Designing a minibinder against a phosphomannose isomerase cupin domain

The target is the C-terminal cupin domain of a type II phosphomannose isomerase from Aquabacterium.

Target sequence: MSPTDLPAAAHLDEAEQRPWGSFEVLAERPAIKLKRLDVQPGARLSLQRHRLRHEHWFVIDGLAEVEVDGTPCTLGPGDSINVPLGAWHRLANIGQGPLTLIEIQTGSGLREDDIERAADDYGRHLPGAAS

Starting binder sequence: MKRSKEEKKEVADLAIEVIVKYFESEDDDKIKEALGLLGTLVEIFGGKDELIREFVEDPKVKEKFADDKLYKKYIKEFKKVLK

Structure prediction before any mutation:
Amino acid sequence: MSPTDLPAAAHLDEAEQRPWGSFEVLAERPAIKLKRLDVQPGARLSLQRHRLRHEHWFVIDGLAEVEVDGTPCTLGPGDSINVPLGAWHRLANIGQGPLTLIEIQTGSGLREDDIERAADDYGRHLPGAAS
Amino acid sequence: MKRSKEEKKEVADLAIEVIVKYFESEDDDKIKEALGLLGTLVEIFGGKDELIREFVEDPKVKEKFADDKLYKKYIKEFKKVLK
Repeated sequence: MSPTDLPAAAHLDEAEQRPWGSFEVLAERPAIKLKRLDVQPGARLSLQRHRLRHEHWFVIDGLAEVEVDGTPCTLGPGDSINVPLGAWHRLANIGQGPLTLIEIQTGSGLREDDIERAADDYGRHLPGAAS
Repeated sequence: MKRSKEEKKEVADLAIEVIVKYFESEDDDKIKEALGLLGTLVEIFGGKDELIREFVEDPKVKEKFADDKLYKKYIKEFKKVLK
């Protein structure tokens, strides 16, 4: 049997929709996940942190405001930022068009439920969200 | 910037697999994403040092391309990212 454990092939239907836009897992291994995030103009992700992973964000197109542990910065195409383990962070599209960025996750546990939200424009930080 | 050398190597190996696949697709939108991944690798390695060249120009990467023309395009675009 051919190993079908290839890194996730880019498939049209693998993008996951979210109220702020979408993300697609481009490839993953047990300790590494590569994602593309597409954020709609004016939208922002939840204020969140992760226990088991570090993140690196690299902007391909658009204009982002990124808050890390309360410190804001603005990123344009070619700019990047690291999100340390356990740091509170939030990504916002402050541009007029779509924001596209690469997210690299590294760590000991890259499960999608490794997330704690403190604030969310869409209410996902409230009781009954995937805890 | 805070990643160990081992983590950087693993990230690079995985990213290059995606980059090769995207260049092989010859889809302009996917190639744009692959260039973003190349830019990300440069940032993770702290700039344009010999380590990133070693991973990107590894002969094993050339073997992953079905067409030598696509490999040459990949190298050409990587050199633009370094400049």

All structures and binding effects described here are computed estimates, and confirming them would take experiments.

1. Is V18F/I44T a gain-of-affinity change to the binder? No, predicted affinity falls sharply. In the parent sequence, the best design so far, V18 on the first helix rests against target L26, and I44 on the second against target H56. The variant cannot be placed reliably on the target. Phenylalanine may crowd one site, or the smaller, more polar threonine may underfill the other. Neither mutation is kept.

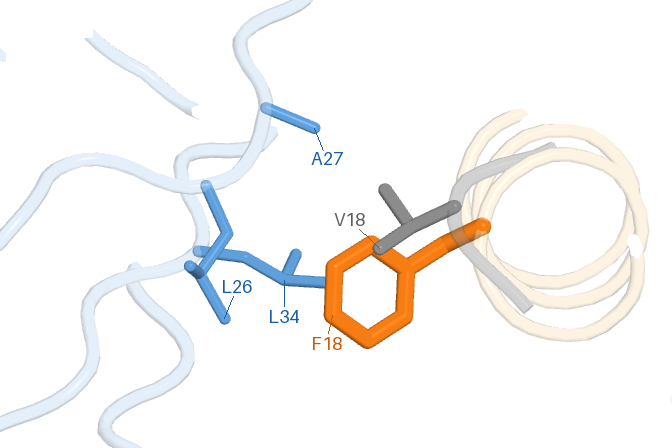
V18F near target L26, A27 and L34, with the old side chain in gray, the new one in orange and target residues in blue. Each close-up shows one of several predicted models, with close polar atoms joined by dashes; the text goes by what most predictions agree on, which may be fewer bonds.

2. Does K5E make a better, worse or equivalent binder? A worse one, by prediction. K5, on the binder's first helix, has no lasting contact with the target, yet reversing its charge leaves the binding arrangement uncertain. The contacts do not explain this, and K5 stays.

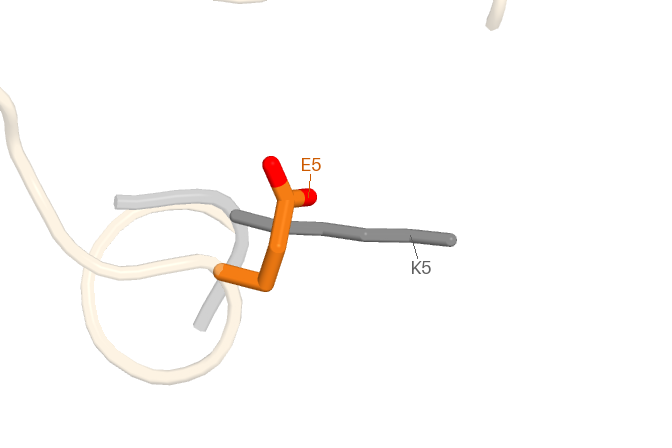
K5E, with no target residue near enough to be drawn.

3. What happens to binding in the R3Y variant? It is predicted to go up. R3, in the binder's opening loop, hydrogen-bonds to target N82, whereas tyrosine lies against target H54 and T106. Its flat ring probably suits that patch better than a flexible, charged chain. Elsewhere, binder M1, K32 and K69 pick up target N82, I60 and P77, respectively, while V18 leaves target L26. R3Y joins the parent sequence.

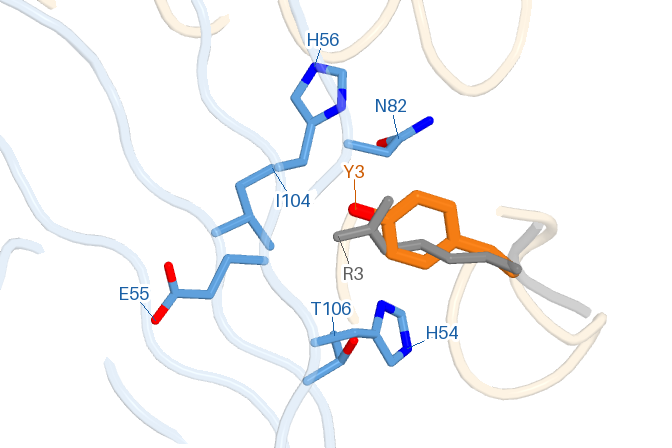
R3Y among target H54, E55, H56, N82, I104 and T106.

4. Would Y3V/G39P outcompete the parent sequence for the target? No, it is expected to lose badly, and no dependable complex emerges. Valine removes the ring that meets target H54 and T106. Binder G39 only grazes target F58, but it lies within the second helix, where proline would interrupt backbone hydrogen bonding. Either mutation could be responsible, and both are dropped.

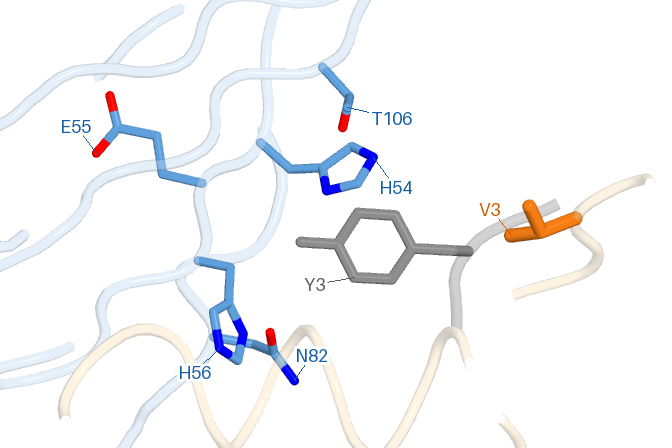
Y3V, with the variant overlaid on the earlier design's pose, near target H54, E55, H56, N82 and T106.

5. Tighter or looser binding after K32F/G36A? Much looser, as modelled. Both positions are on the binder's second helix, where K32 leans on target I60 and G36 skims target F58, I60 and I102. The variant finds no convincing fit. Phenylalanine trades a flexible, charged chain for a rigid ring, and even alanine's methyl group may be too much where the helix passes so close. The parent sequence stands.

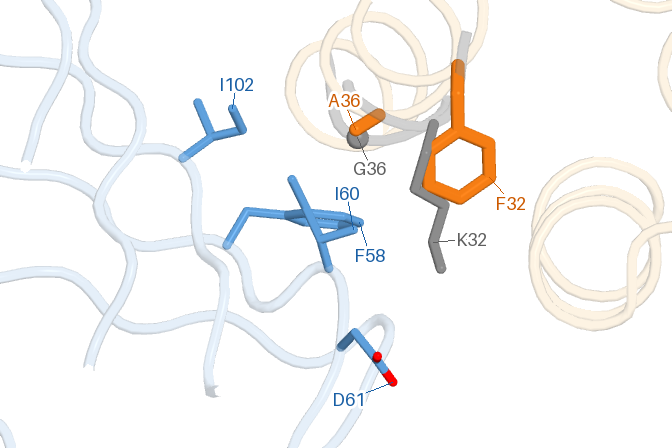
G36A and K32F beside target F58, I60, D61 and I102.

6. Is A15P/L37V bad news for binding? Yes, very bad news in the prediction, which yields no trustworthy placement. Binder A15 lightly brushes target L34, and L37 nestles against target I102. Proline probably distorts the first helix, while valine shortens the reach toward I102 and is less comfortable in a helix than leucine. Both are discarded.

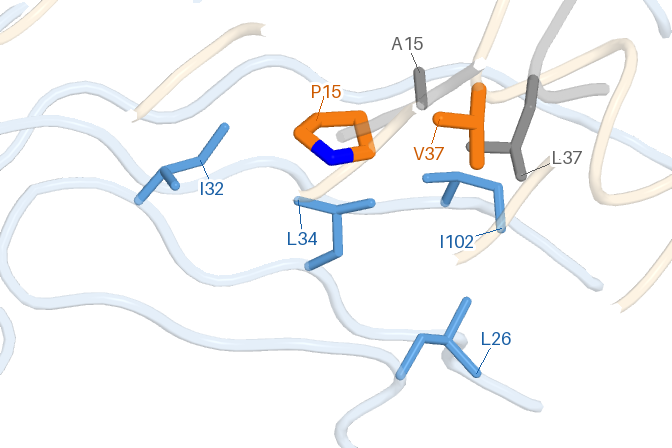
L37V and A15P near target L26, I32, L34 and I102.

7. Does E10I/I44S bring a gain of affinity? No, computed affinity drops. On the binder's first helix, I10 meets target I32 just as E10 does. Serine at 44, however, only brushes target H56 and S80, where isoleucine sits firmly against H56. Binder F45 comes up against target H56 and I104, and V18 regains target L26, but other contacts go, including binder T40 with target I104. Lost nonpolar bulk at 44 is a plausible cause, though not an isolated one. Neither mutation is retained.

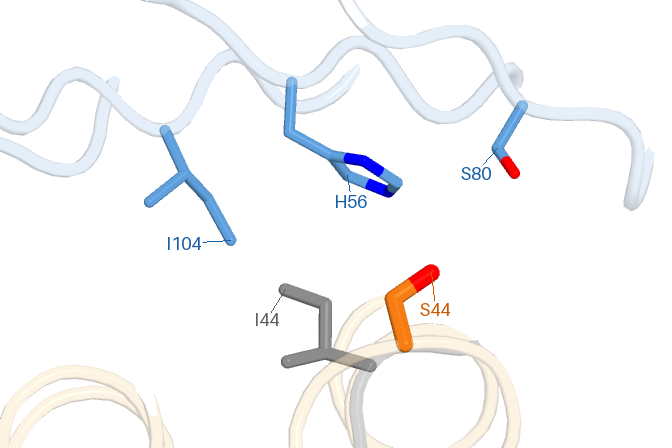
I44S beside target H56, S80 and I104.

8. Is L14F/K73I a better binder, a worse one or an equivalent? It is predicted to be far worse, with no credible bound arrangement. Binder L14 fits among target A27, E28, R29, I32 and L34, a niche that may be too snug for a ring. K73, on the binder's fifth helix, touches target G78, hydrogen-bonds to its backbone and forms a salt bridge with target D79. Isoleucine can make neither polar interaction. The parent sequence is unchanged.

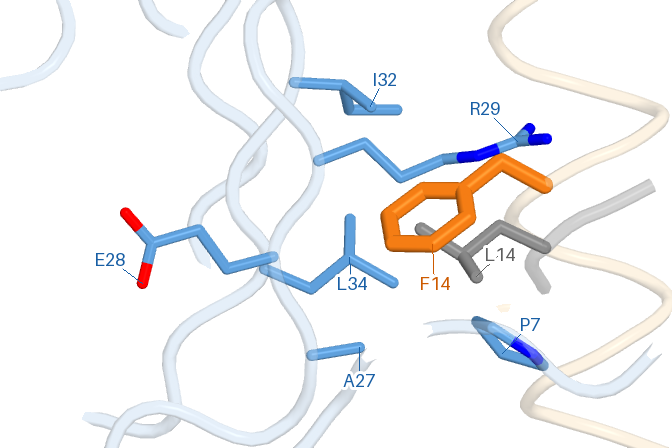
L14F near target P7, A27, E28, R29, I32 and L34.

9. What becomes of binding with E7V/L37M? It likely goes down steeply, as the model cannot settle on a complex. E7, on the binder's first helix, makes only glancing contact with target H54 and T106, and valine removes its charge. Methionine keeps position 37 hydrophobic but may fit target I102 less neatly than branched leucine. The contacts do not single out a cause, and both mutations are left behind.

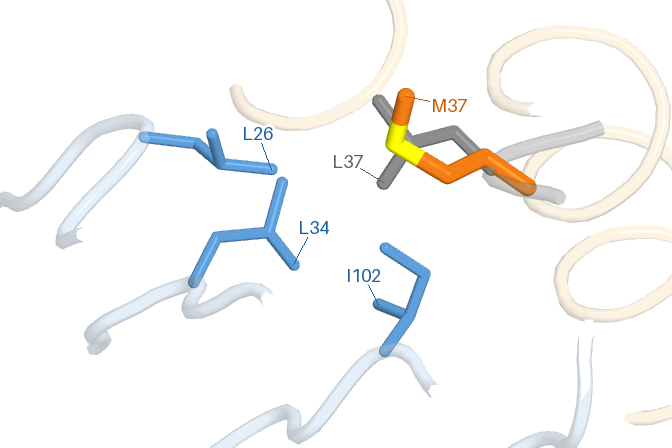
L37M near target L26, L34 and I102.

10. Would Y3H/L37I beat the parent sequence to the target? No, it is expected to lose by a wide margin, and its position on the target is unresolved. Histidine offers target H54 and T106 a smaller, more polar ring than tyrosine. Isoleucine matches leucine in size but branches closer to the backbone, which could spoil the fit against target I102. The two effects cannot be separated, and the binder keeps Y3 and L37.

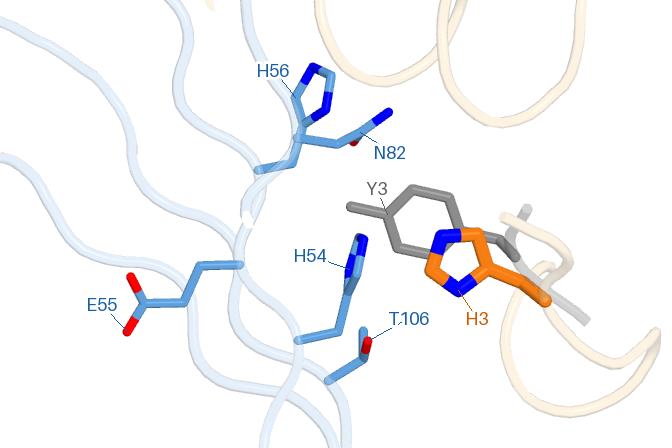
Y3H near target H54, E55, H56, N82 and T106.

11. Is binding tighter or looser with E43S/I44M? Tighter, according to the prediction. On the binder's second helix, serine at 43 keeps glutamate's contact with target F58 and adds a hydrogen bond to target H56. Methionine at 44 still meets H56 and also reaches target I104. Binder T40 gains target I102, although Y3 slips off target T106 and K73 loses its hydrogen bond to target G78. A short polar group beside a flexible hydrophobic one seems to suit this partly polar patch. Both mutations enter the parent sequence and share the credit.

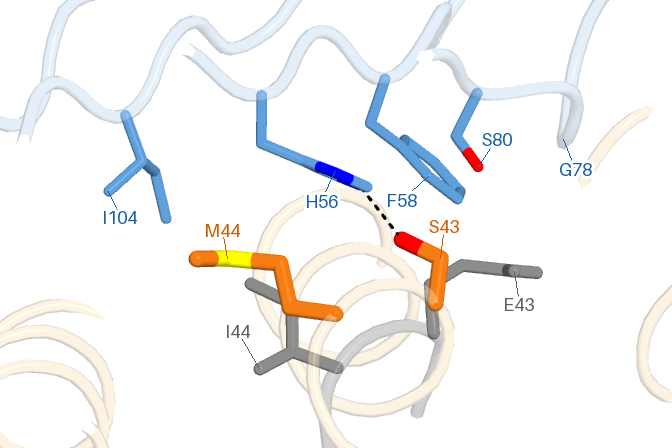
E43S and I44M near target H56, F58, G78, S80 and I104.

12. Does M44Y/K73G spell trouble for binding? Yes, serious trouble, as computed. Binder Y44 retains methionine's contacts with target H56 and I104, and its backbone even hydrogen-bonds to H56. Glycine at 73, though, gives up the contact with target G78 and the salt bridge to target D79. Binder K32, K69 and L70 also part from target I60, P77 and F58, respectively. Glycine may loosen the fifth helix, or the ring may nudge the binder aside. Neither is carried forward.

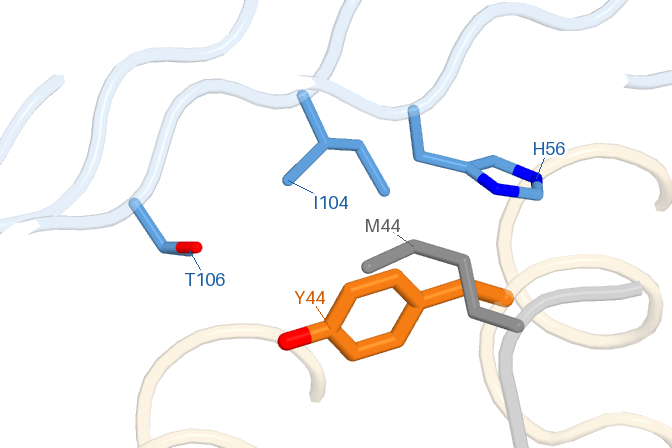
M44Y beside target H56, I104 and T106.

13. Is V11M/L14M a gain-of-affinity pair? No, modelled affinity is greatly reduced. On the binder's first helix, M14 touches the same target residues as leucine, while M11 keeps target I32 but trades I104 for T106. Binder Y3 shifts from target H54 to T106, and M1 and K69 lose target N82 and P77. These changes only partly explain so large a fall; perhaps compact, branched side chains seat this helix better. Both mutations are rejected.

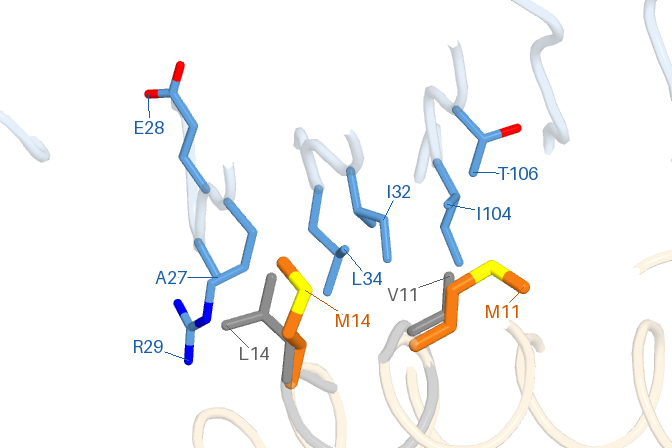
L14M and V11M among target A27, E28, R29, I32, L34, I104 and T106.

14. How does L14Y/M44R compare: better, worse or equivalent? It is a much worse binder by prediction, lacking any well-defined docking. Tyrosine puts a large ring into leucine's niche between target A27 and L34. Arginine brings a positive charge to where methionine rests on target H56 and the nonpolar I104. Either mismatch could be enough, and the parent sequence stays as it is.

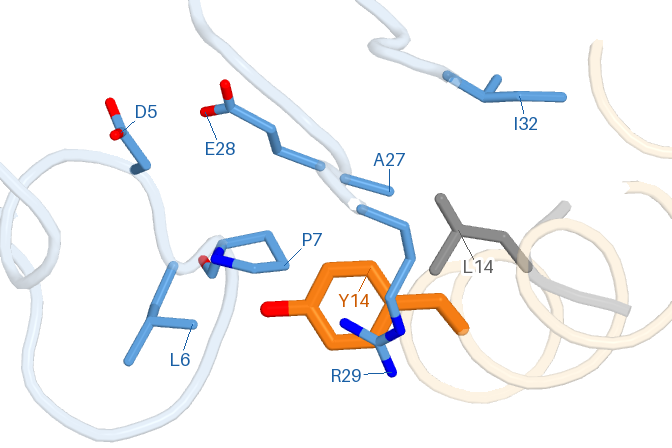
L14Y near target D5, L6, P7, A27, E28, R29 and I32.

15. What does G36S do to binding? It is predicted to lower it greatly. Glycine lets the binder's second helix skim target F58, I60 and I102, whereas serine presses on I60. Binder K32 loses both its contact with I60 and its salt bridge to target D61, and K69 leaves target P77, though E33 gains target L26. This lone mutation suggests there is little room for a side chain here, consistent with step 5, which included G36A. G36 is kept.

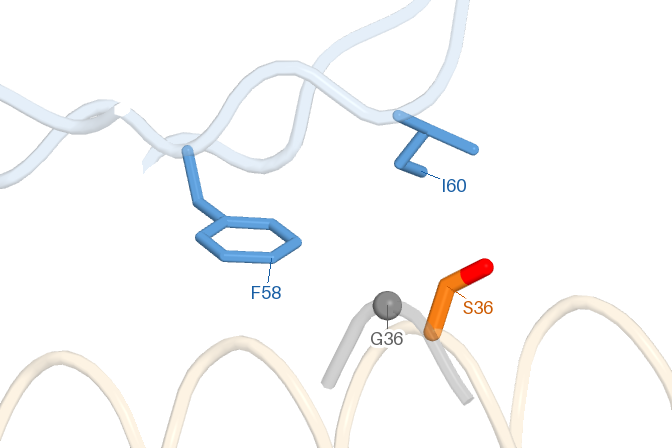
G36S beside target F58 and I60.

16. Would T40A/D68E outcompete the parent sequence? Yes, it is predicted to. Binder A40 touches target F58, I102 and I104, as threonine does, while position 68, on the fifth helix, has no stable target contact before or after. The binder shifts: Y3 now rests on target T106 and hydrogen-bonds to it, and the M44 backbone hydrogen-bonds to target H56. Binder Y3, M1 and E10 give up packing with target H54, N82 and I32, respectively. Small, helix-friendly alanine may suit this nonpolar patch better, but a contribution from D68E cannot be excluded. Both join the parent sequence.

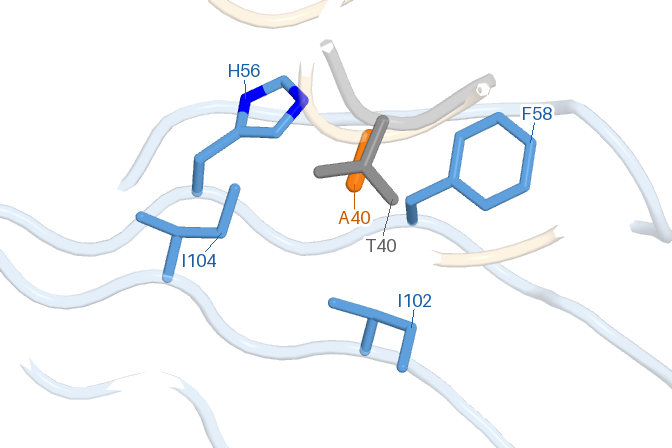
T40A near target H56, F58, I102 and I104.

17. Tighter or looser after A40T/M44Y? Looser, in the model. Both new side chains keep their predecessors' target partners, F58, I102 and I104 for position 40, and H56 and I104 for position 44. Binder V11 and S43 gain packing with target I104 and F58, but Y3 loses its hydrogen bond and packing with target T106, and K32 leaves target I60. Extra bulk on the second helix may undo the previous fit, though the blame cannot be divided. Neither mutation is kept.

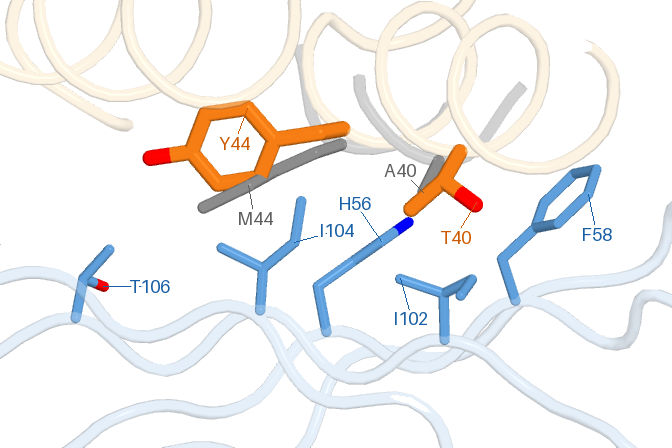
A40T and M44Y near target H56, F58, I102, I104 and T106.

The best design overall comes from step 16 and carries R3Y/T40A/E43S/I44M/D68E. It is predicted to bind far better than the starting binder, and its interface is modelled with confidence.

Final binder sequence: MKYSKEEKKEVADLAIEVIVKYFESEDDDKIKEALGLLGALVSMFGGKDELIREFVEDPKVKEKFADEKLYKKYIKEFKKVLK

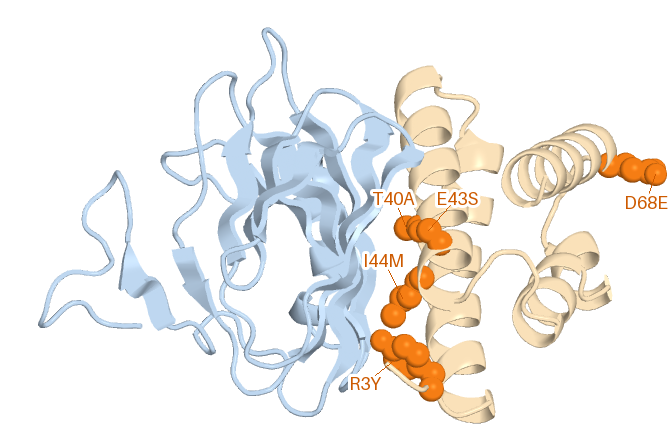
The whole final complex, with the target in pale blue, the binder in pale orange and side chains that differ from the start as orange spheres.

The predictions favor a binder that lays two helices across the target's strands. On the first helix, they favor branched hydrophobic side chains: V11 against target I32, L14 among target A27, E28, R29, I32 and L34, and V18 against target L26. On the second, they favor very small residues, G36 and A40, over the patch formed by target F58, I60, I102 and I104, with L37 against I102. Target H56 appears best served by a small hydrogen-bonding S43 and a flexible, nonpolar M44 that also reaches target I104.

At the edges, the favored design has tyrosine at binder position 3, which in the final model hydrogen-bonds to target H54 and T106. Binder E17, K32 and E33 form salt bridges with target R29, D61 and R36, respectively. The predictions also favor leaving the binder's K5 and K73 in place.

They disfavor adding a side chain at binder position 36, prolines within the helices, rings at 14, replacements for L37 or Y3, and small polar, charged or aromatic residues at 44. Of these cautions, only the one at 36 rests on a mutation tested alone, so the others are less certain.